# Nanobody edits against ribosomal protein bS16

The target was small ribosomal subunit protein bS16 from a Gammaproteobacteria bacterium.

Target sequence: MMVRIRLSRGGAKKKPFYHIVVMDQRQRRDGRCLERIGTYDPSLSTNDRIKLNHERLDYWKSKGAQLRRG

Starting nanobody, numbered sequentially along the chain: QVQLVESGGGLVQAGGSLRLSCAASESISSFDSMGWFRQAPGPEREFVATIRSSDGSTYYRNSVKGRFTISRDNAKNTVYLQMNNMKPEDTAVYYCAAADDEISIALGLGAYWGQGTQVTVSS

Predicted structure:
Amino acid sequence: MMVRIRLSRGGAKKKPFYHIVVMDQRQRRDGRCLERIGTYDPSLSTNDRIKLNHERLDYWKSKGAQLRRG
Amino acid sequence: QVQLVESGGGLVQAGGSLRLSCAASESISSFDSMGWFRQAPGPEREFVATIRSSDGSTYYRNSVKGRFTISRDNAKNTVYLQMNNMKPEDTAVYYCAAADDEISIALGLGAYWGQGTQVTVSS
Repeated sequence: MMVRIRLSRGGAKKKPFYHIVVMDQRQRRDGRCLERIGTYDPSLSTNDRIKLNHERLDYWKSKGAQLRRG
Repeated sequence: QVQLVESGGGLVQAGGSLRLSCAASESISSFDSMGWFRQAPGPEREFVATIRSSDGSTYYRNSVKGRFTISRDNAKNTVYLQMNNMKPEDTAVYYCAAADDEISIALGLGAYWGQGTQVTVSS
């Protein structure tokens, strides 16, 4: 199973907000994610701009998940 | 090709302090973000901290927040990790990383990596 970790854009045009999602690369057609593991709000300057479940990230990386492809 | 060289590792007693440095061969302001990772005995590098070039905003792994401070000196092309109140679980090889965005750093996808510097915390 090819698994990809990527950002999914939300938010308003001038207020970018991202979900950090795990996707099955082979199931591109339905667009559904396997898991949401965090959020990223680049407009913030605090530690809360990145909310990331590191335990779930580490799990998926151990299963061969590839980080972001260009 | 940019090169990142870590220094400042060594042996420290629990409760002690240590400062790591990461010198870059190019201007560190040309990267969106720089950060630190560590690898204890185990399969994966663990995210530690990142600093965003645009505004100096920092992001820390919860287990080090309040004890570790990431900072930078653009004039010296150097990023620092100040580690206070160190614990045996902080023992690891510490790696410097640079990337085009801070979220890539937090996810463990750096564009460039250093060779690592060993940090050992004894009780």

All structures and outcomes here were predicted by a model, not measured.

## Aspartate in place of Glu102

According to the prediction, the variant with aspartate in place of Glu102, in CDR3, bound better than the starting design. The shorter acid kept the hydrogen bond to target Tyr40 and the salt bridge with target Arg49, but no longer touched Ile50. Binder Arg52 settled against Arg49, while some contacts elsewhere lapsed. Aspartate may have held the same polar partners with less flexibility to give up. This variant became the reference.

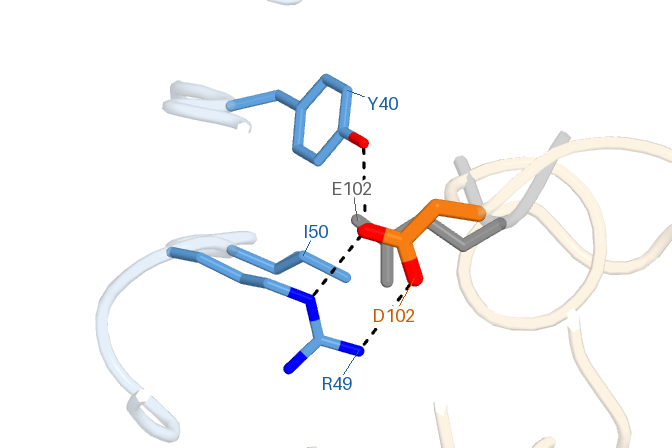
Aspartate (orange) in place of Glu102 (gray), with target Tyr40, Arg49 and Ile50 (blue). These views use one predicted model apiece and draw its polar contacts as dashes; the text counts only contacts that most of the models share.

## Leucine in place of Ala106

With leucine in place of Ala106 in CDR3, predicted binding was far weaker than the reference's. Alanine had rested on target Ile50, and leucine reached Leu52 as well. However, binder Ile103 lost Ile50 and binder Leu107 lost Leu52, suggesting that the larger side chain displaced its neighbors. Alanine stayed.

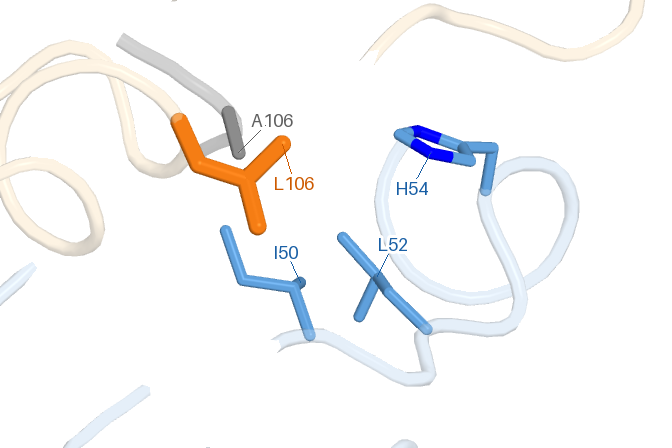
Leucine in place of Ala106, with target Ile50, Leu52 and His54.

## Isoleucine in place of Leu107

Isoleucine was tried in place of Leu107, also in CDR3, and modelled binding held about steady. The side chain traded contact with target Leu52 for Leu57 and Leu67, and binder Ile103 regained target Leu7. This hydrophobic patch apparently accepted either isomer. The reference kept leucine.

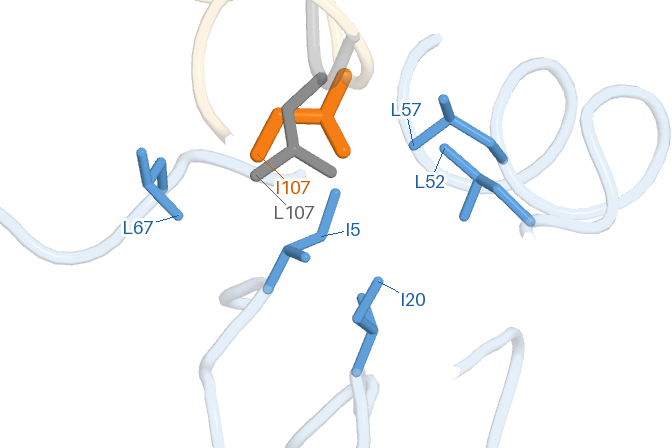
Isoleucine in place of Leu107, with target Ile5, Ile20, Leu52, Leu57 and Leu67.

## Leucine in place of Thr58

The variant with leucine in place of Thr58, in CDR2, was predicted to keep roughly the reference's affinity. Both residues hydrogen-bonded to target Arg49 through their own backbone, which probably explains why the side chain mattered little. The edit was not carried forward.

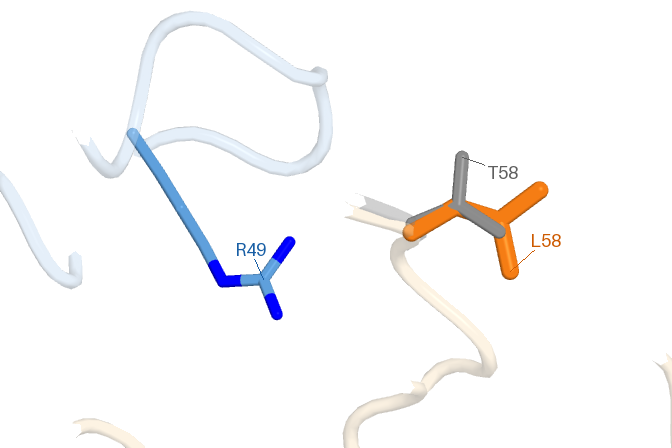
Leucine in place of Thr58, with target Arg49.

## Serine in place of Leu109

Given serine in place of Leu109 in CDR3, the variant was expected to surpass the reference in binding. Leucine had leaned on target Leu67, which serine only grazed. Meanwhile, binder Ile103 gained target Leu7 and binder Leu107 gained target Ile20, both on strands. Removing bulk may have let the loop seat better, even though binder Glu46 drew near the like-charged target Asp58. This variant, carrying Asp102 and Ser109, became the reference.

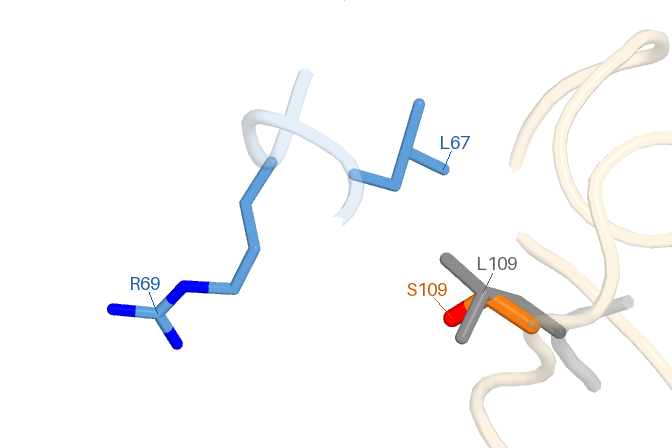
Serine in place of Leu109, with target Leu67 and Arg69.

## Phenylalanine in place of Leu107

Phenylalanine in place of Leu107 shifted predicted binding unfavorably from the new reference. The ring kept leucine's contacts with target Ile20, Leu52, Leu57 and Leu67 and added Ile5, while its backbone bonded to Lys61. Binder Ser57 lost its hydrogen bond to the backbone of target Ser45. The added contacts did not explain the decline, though a rigid ring may have fitted less comfortably. Leucine stayed.

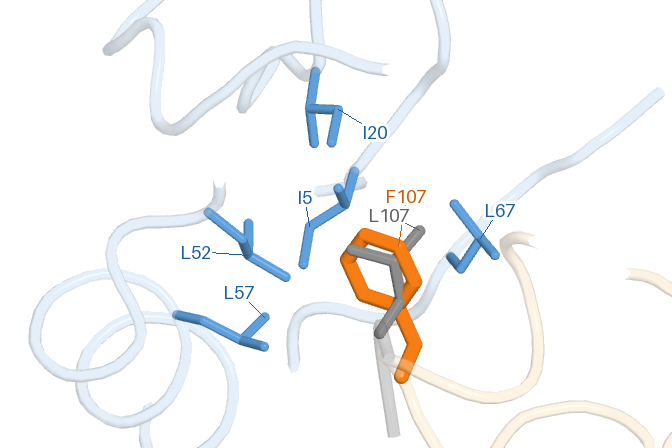
Phenylalanine in place of Leu107, with target Ile5, Ile20, Leu52, Leu57 and Leu67.

## Tryptophan in place of Arg52

The prediction had the variant with tryptophan in place of Arg52, in CDR2, binding far worse than the reference. Arginine had hydrogen-bonded to the backbone of target loop residues Pro42 and Leu44, despite lying near the positive Arg49. Tryptophan lay against Arg49 and Ile50 without those bonds. The backbones of binder Ser57 and Thr58 also lost their bonds to Arg49, and that of Tyr60 lost target Asn47. Arginine seemed to anchor this whole polar network and was retained.

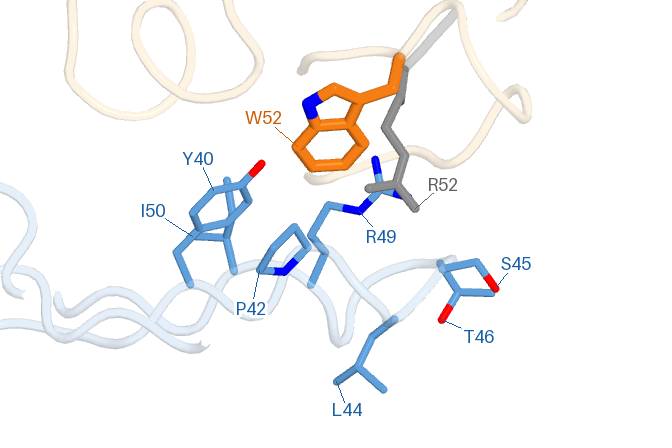
Tryptophan in place of Arg52, with target Pro42, Leu44, Arg49 and Ile50 among the residues drawn.

## Alanine in place of Ser57

With alanine in place of Ser57 in CDR2, variant and reference were predicted to bind about equally. The hydroxyl's bond to the backbone of target Ser45 disappeared, but alanine still touched Ser45 and kept its own backbone bond to target Arg49. The hydroxyl therefore looked dispensable. The reference was unchanged.

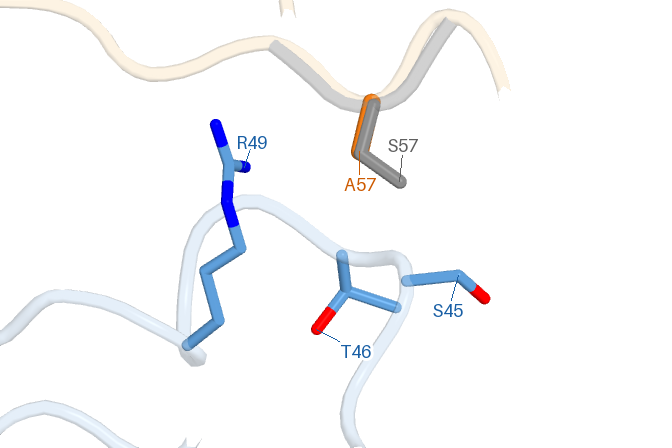
Alanine in place of Ser57, with target Ser45, Thr46 and Arg49.

## Glutamine in place of Gly108

Glutamine was tried in place of Gly108 in CDR3, and modelled binding dropped. Glycine had only brushed Lys61 on the target's helix, whereas glutamine formed a backbone hydrogen bond to it. In CDR2, Ser57 switched from a backbone to a side-chain bond with target Arg49. Losing glycine's flexibility may have strained the loop and shifted the pose. Glycine stayed.

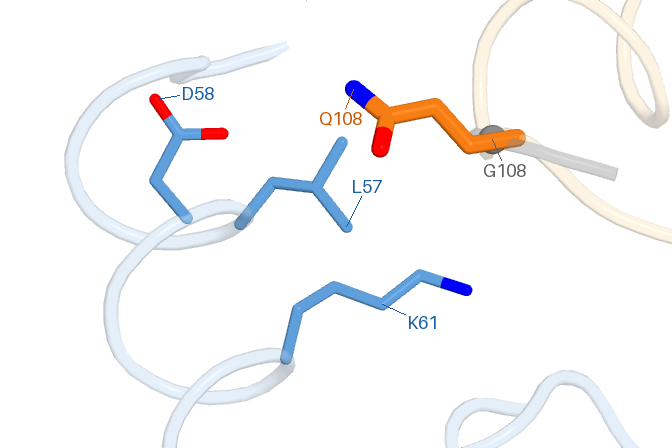
Glutamine in place of Gly108, with target Leu57, Asp58 and Lys61.

## Valine in place of Ser104

The variant with valine in place of Ser104, in CDR3, was predicted to lose affinity relative to the reference. Serine had made only glancing contact with target Leu67, while valine met target Arg69. Nothing else changed among the contacts, leaving the cause unclear, though a nonpolar group may have suited that charged neighbor poorly. Serine was kept.

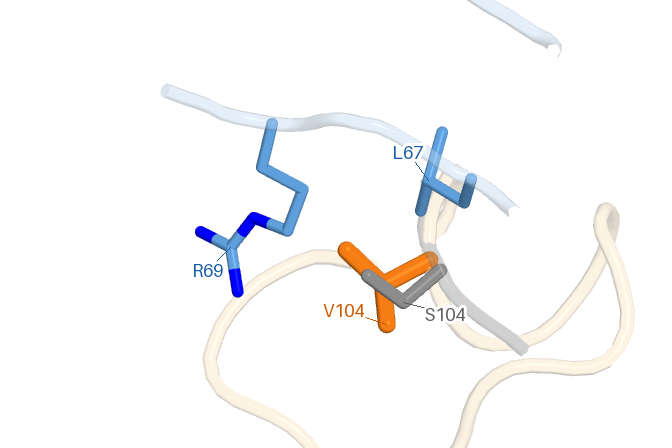
Valine in place of Ser104, with target Leu67 and Arg69.

## Threonine in place of Leu107

Given threonine in place of Leu107, the variant was expected to fall far short of the reference in binding. Contacts with target Ile20, Leu52, Leu57 and Leu67 vanished, leaving a backbone bond to Lys61. Threonine was probably too short and polar to cover the patch, and the edit was dropped.

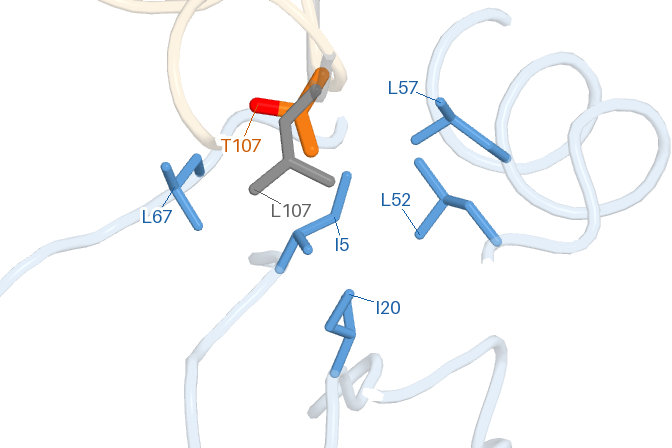
Threonine in place of Leu107, with target Ile5, Ile20, Leu52, Leu57 and Leu67.

## Tryptophan in place of Leu107

Tryptophan in place of Leu107 moved computed binding below the reference's. The indole spread to target Ile5, Arg6, Leu7 and Arg68 but left Leu52, and binder Ile103 lost its hold on Leu7. As with phenylalanine, broader contact did not help, suggesting that the patch preferred a compact aliphatic group. Leucine remained.

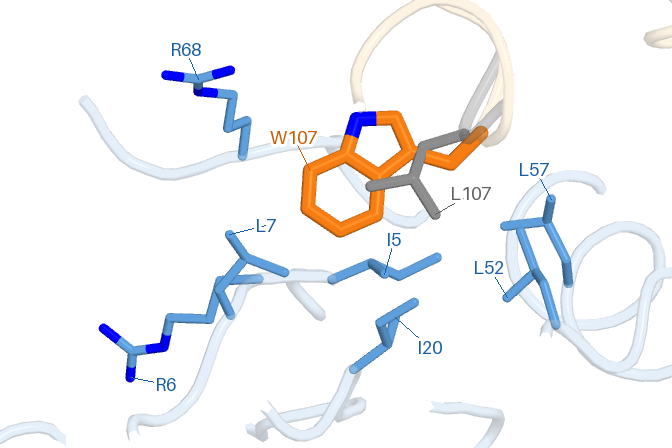
Tryptophan in place of Leu107, with target Ile5, Arg6, Leu7, Ile20, Leu52, Leu57 and Arg68.

## Proline in place of Ala106

According to the prediction, the variant with proline in place of Ala106 bound much like the reference. Proline rested on target Ile50 as alanine had, although binder Leu107 slipped off target Ile20. Together with the leucine result, this suggested room for only a compact residue. The edit was not adopted.

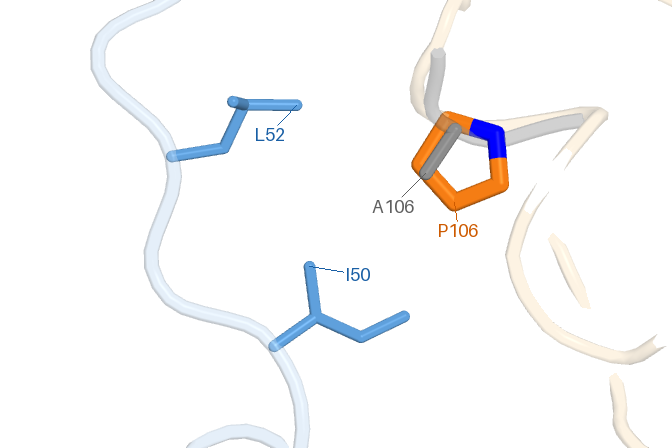
Proline in place of Ala106, with target Ile50 and Leu52.

## Lysine in place of Tyr59

Against the reference, the variant with lysine in place of Tyr59, in CDR2, was predicted to bind far more weakly. Tyrosine had lain against target Asn47, Ile50 and His54 and hydrogen-bonded to His54. Lysine still touched Asn47 and bonded to the backbone of Asn47 and Ile50, but lost His54. Binder Arg52 also let go of target Pro42 and Leu44. The ring apparently helped position CDR2, and tyrosine stayed.

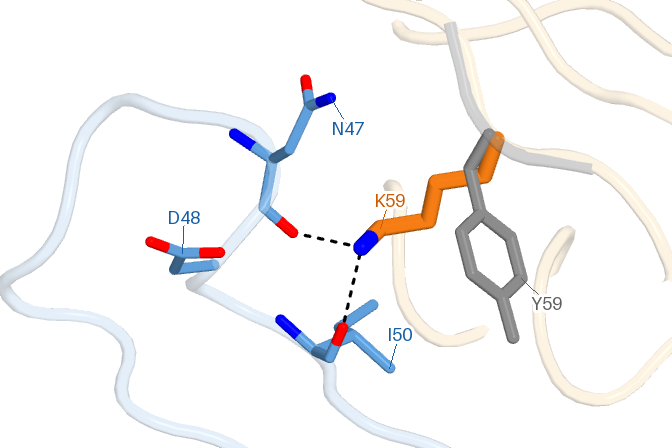
Lysine in place of Tyr59, with the old binder laid onto the new pose and target Asn47, Asp48 and Ile50 drawn.

## Serine in place of Gly108

Serine was tried in place of Gly108, and modelled binding fell below the reference's. Like glutamine, it gained a backbone bond to target Lys61 and changed how binder Ser57 held target Arg49. Ser57 also lost its bond to target Ser45, and binder Leu107 lost target Ile20. Since even a small side chain was costly, the loop probably depended on glycine's backbone freedom. Glycine was retained.

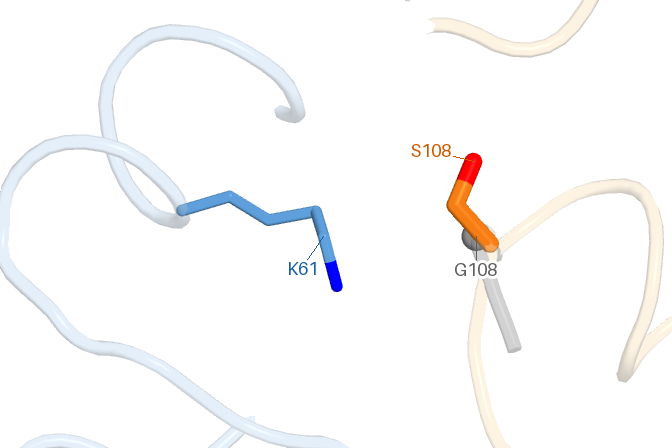
Serine in place of Gly108, with target Lys61.

## Aspartate in place of Tyr59

The variant with aspartate in place of Tyr59 was predicted to lose much of the reference's affinity. Aspartate kept a hydrogen bond to target His54 but none of the ring's packing, and binder Arg52 again lost target Pro42 and Leu44. With either charge faring badly, the aromatic surface seemed to matter beyond the hydrogen bond. The reference stood.

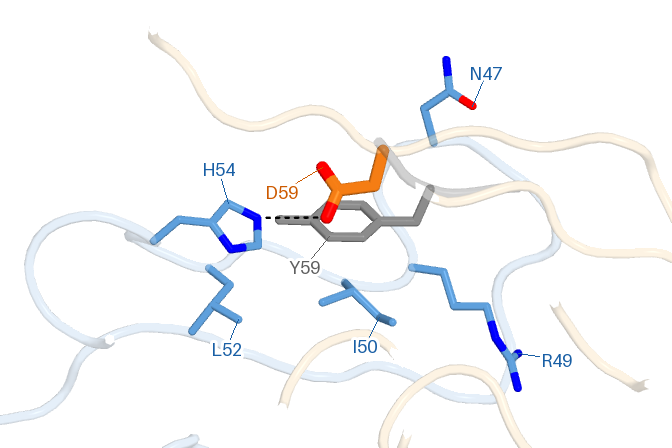
Aspartate in place of Tyr59, with target Asn47, Arg49, Ile50, Leu52 and His54.

## Glutamate in place of Leu107

Given glutamate in place of Leu107, expected binding fell far short of the reference's. The model could not place this variant reliably, so its contacts were unknown. Burying a charge among target Ile20, Leu52, Leu57 and Leu67 would plausibly have been costly. The edit was discarded.

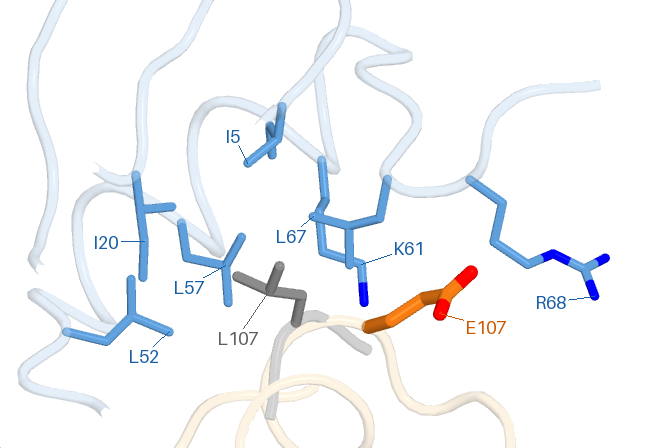
Glutamate in place of Leu107, with target Ile20, Leu52, Leu57 and Leu67 among the residues drawn.

## The final design and the target's preferences

The best design overall carried aspartate in place of Glu102 and serine in place of Leu109. It was predicted to bind better than the start, with moderate confidence in its interface.

Final sequence: QVQLVESGGGLVQAGGSLRLSCAASESISSFDSMGWFRQAPGPEREFVATIRSSDGSTYYRNSVKGRFTISRDNAKNTVYLQMNNMKPEDTAVYYCAAADDDISIALGSGAYWGQGTQVTVSS

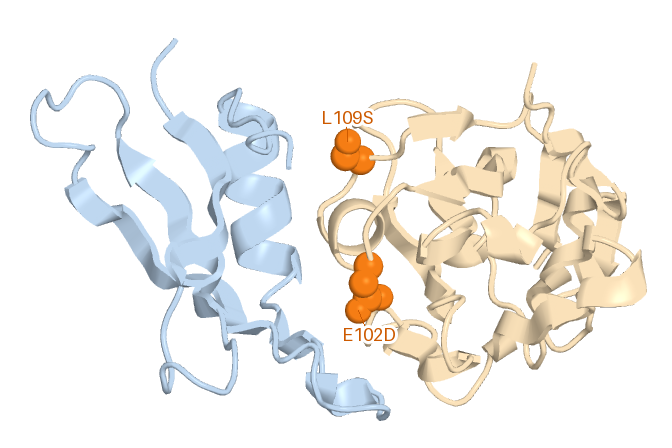
The final complex, with the target pale blue, the binder pale orange and the side chains that differ from the start as orange spheres.

At the target's hydrophobic patch of Ile20, Leu52, Leu57 and Leu67, the predictions favored a medium aliphatic side chain at binder position 107, either leucine or, on an earlier reference, isoleucine. Aromatic rings did worse there, and polar or charged groups far worse. Binder Ile103, never edited, covered target Leu7, Tyr40 and Ile50. The rest of this loop did best with small residues: alanine or proline at 106, glycine at 108 and serine at 104 and 109.

On the target's polar side, the predictions favored a short acid at binder position 102 for Tyr40 and Arg49, arginine at 52 for the backbone of Pro42 and Leu44, and tyrosine at 59 for Asn47, Ile50 and His54. Binder positions 57 and 58 held Arg49 through their backbones and tolerated the substitutions tried. The changes to avoid, by these predictions, were a charge at 59, trading the hydrogen bonds of Arg52 for aromatic bulk, and enlarging CDR3 side chains merely to touch more of the target.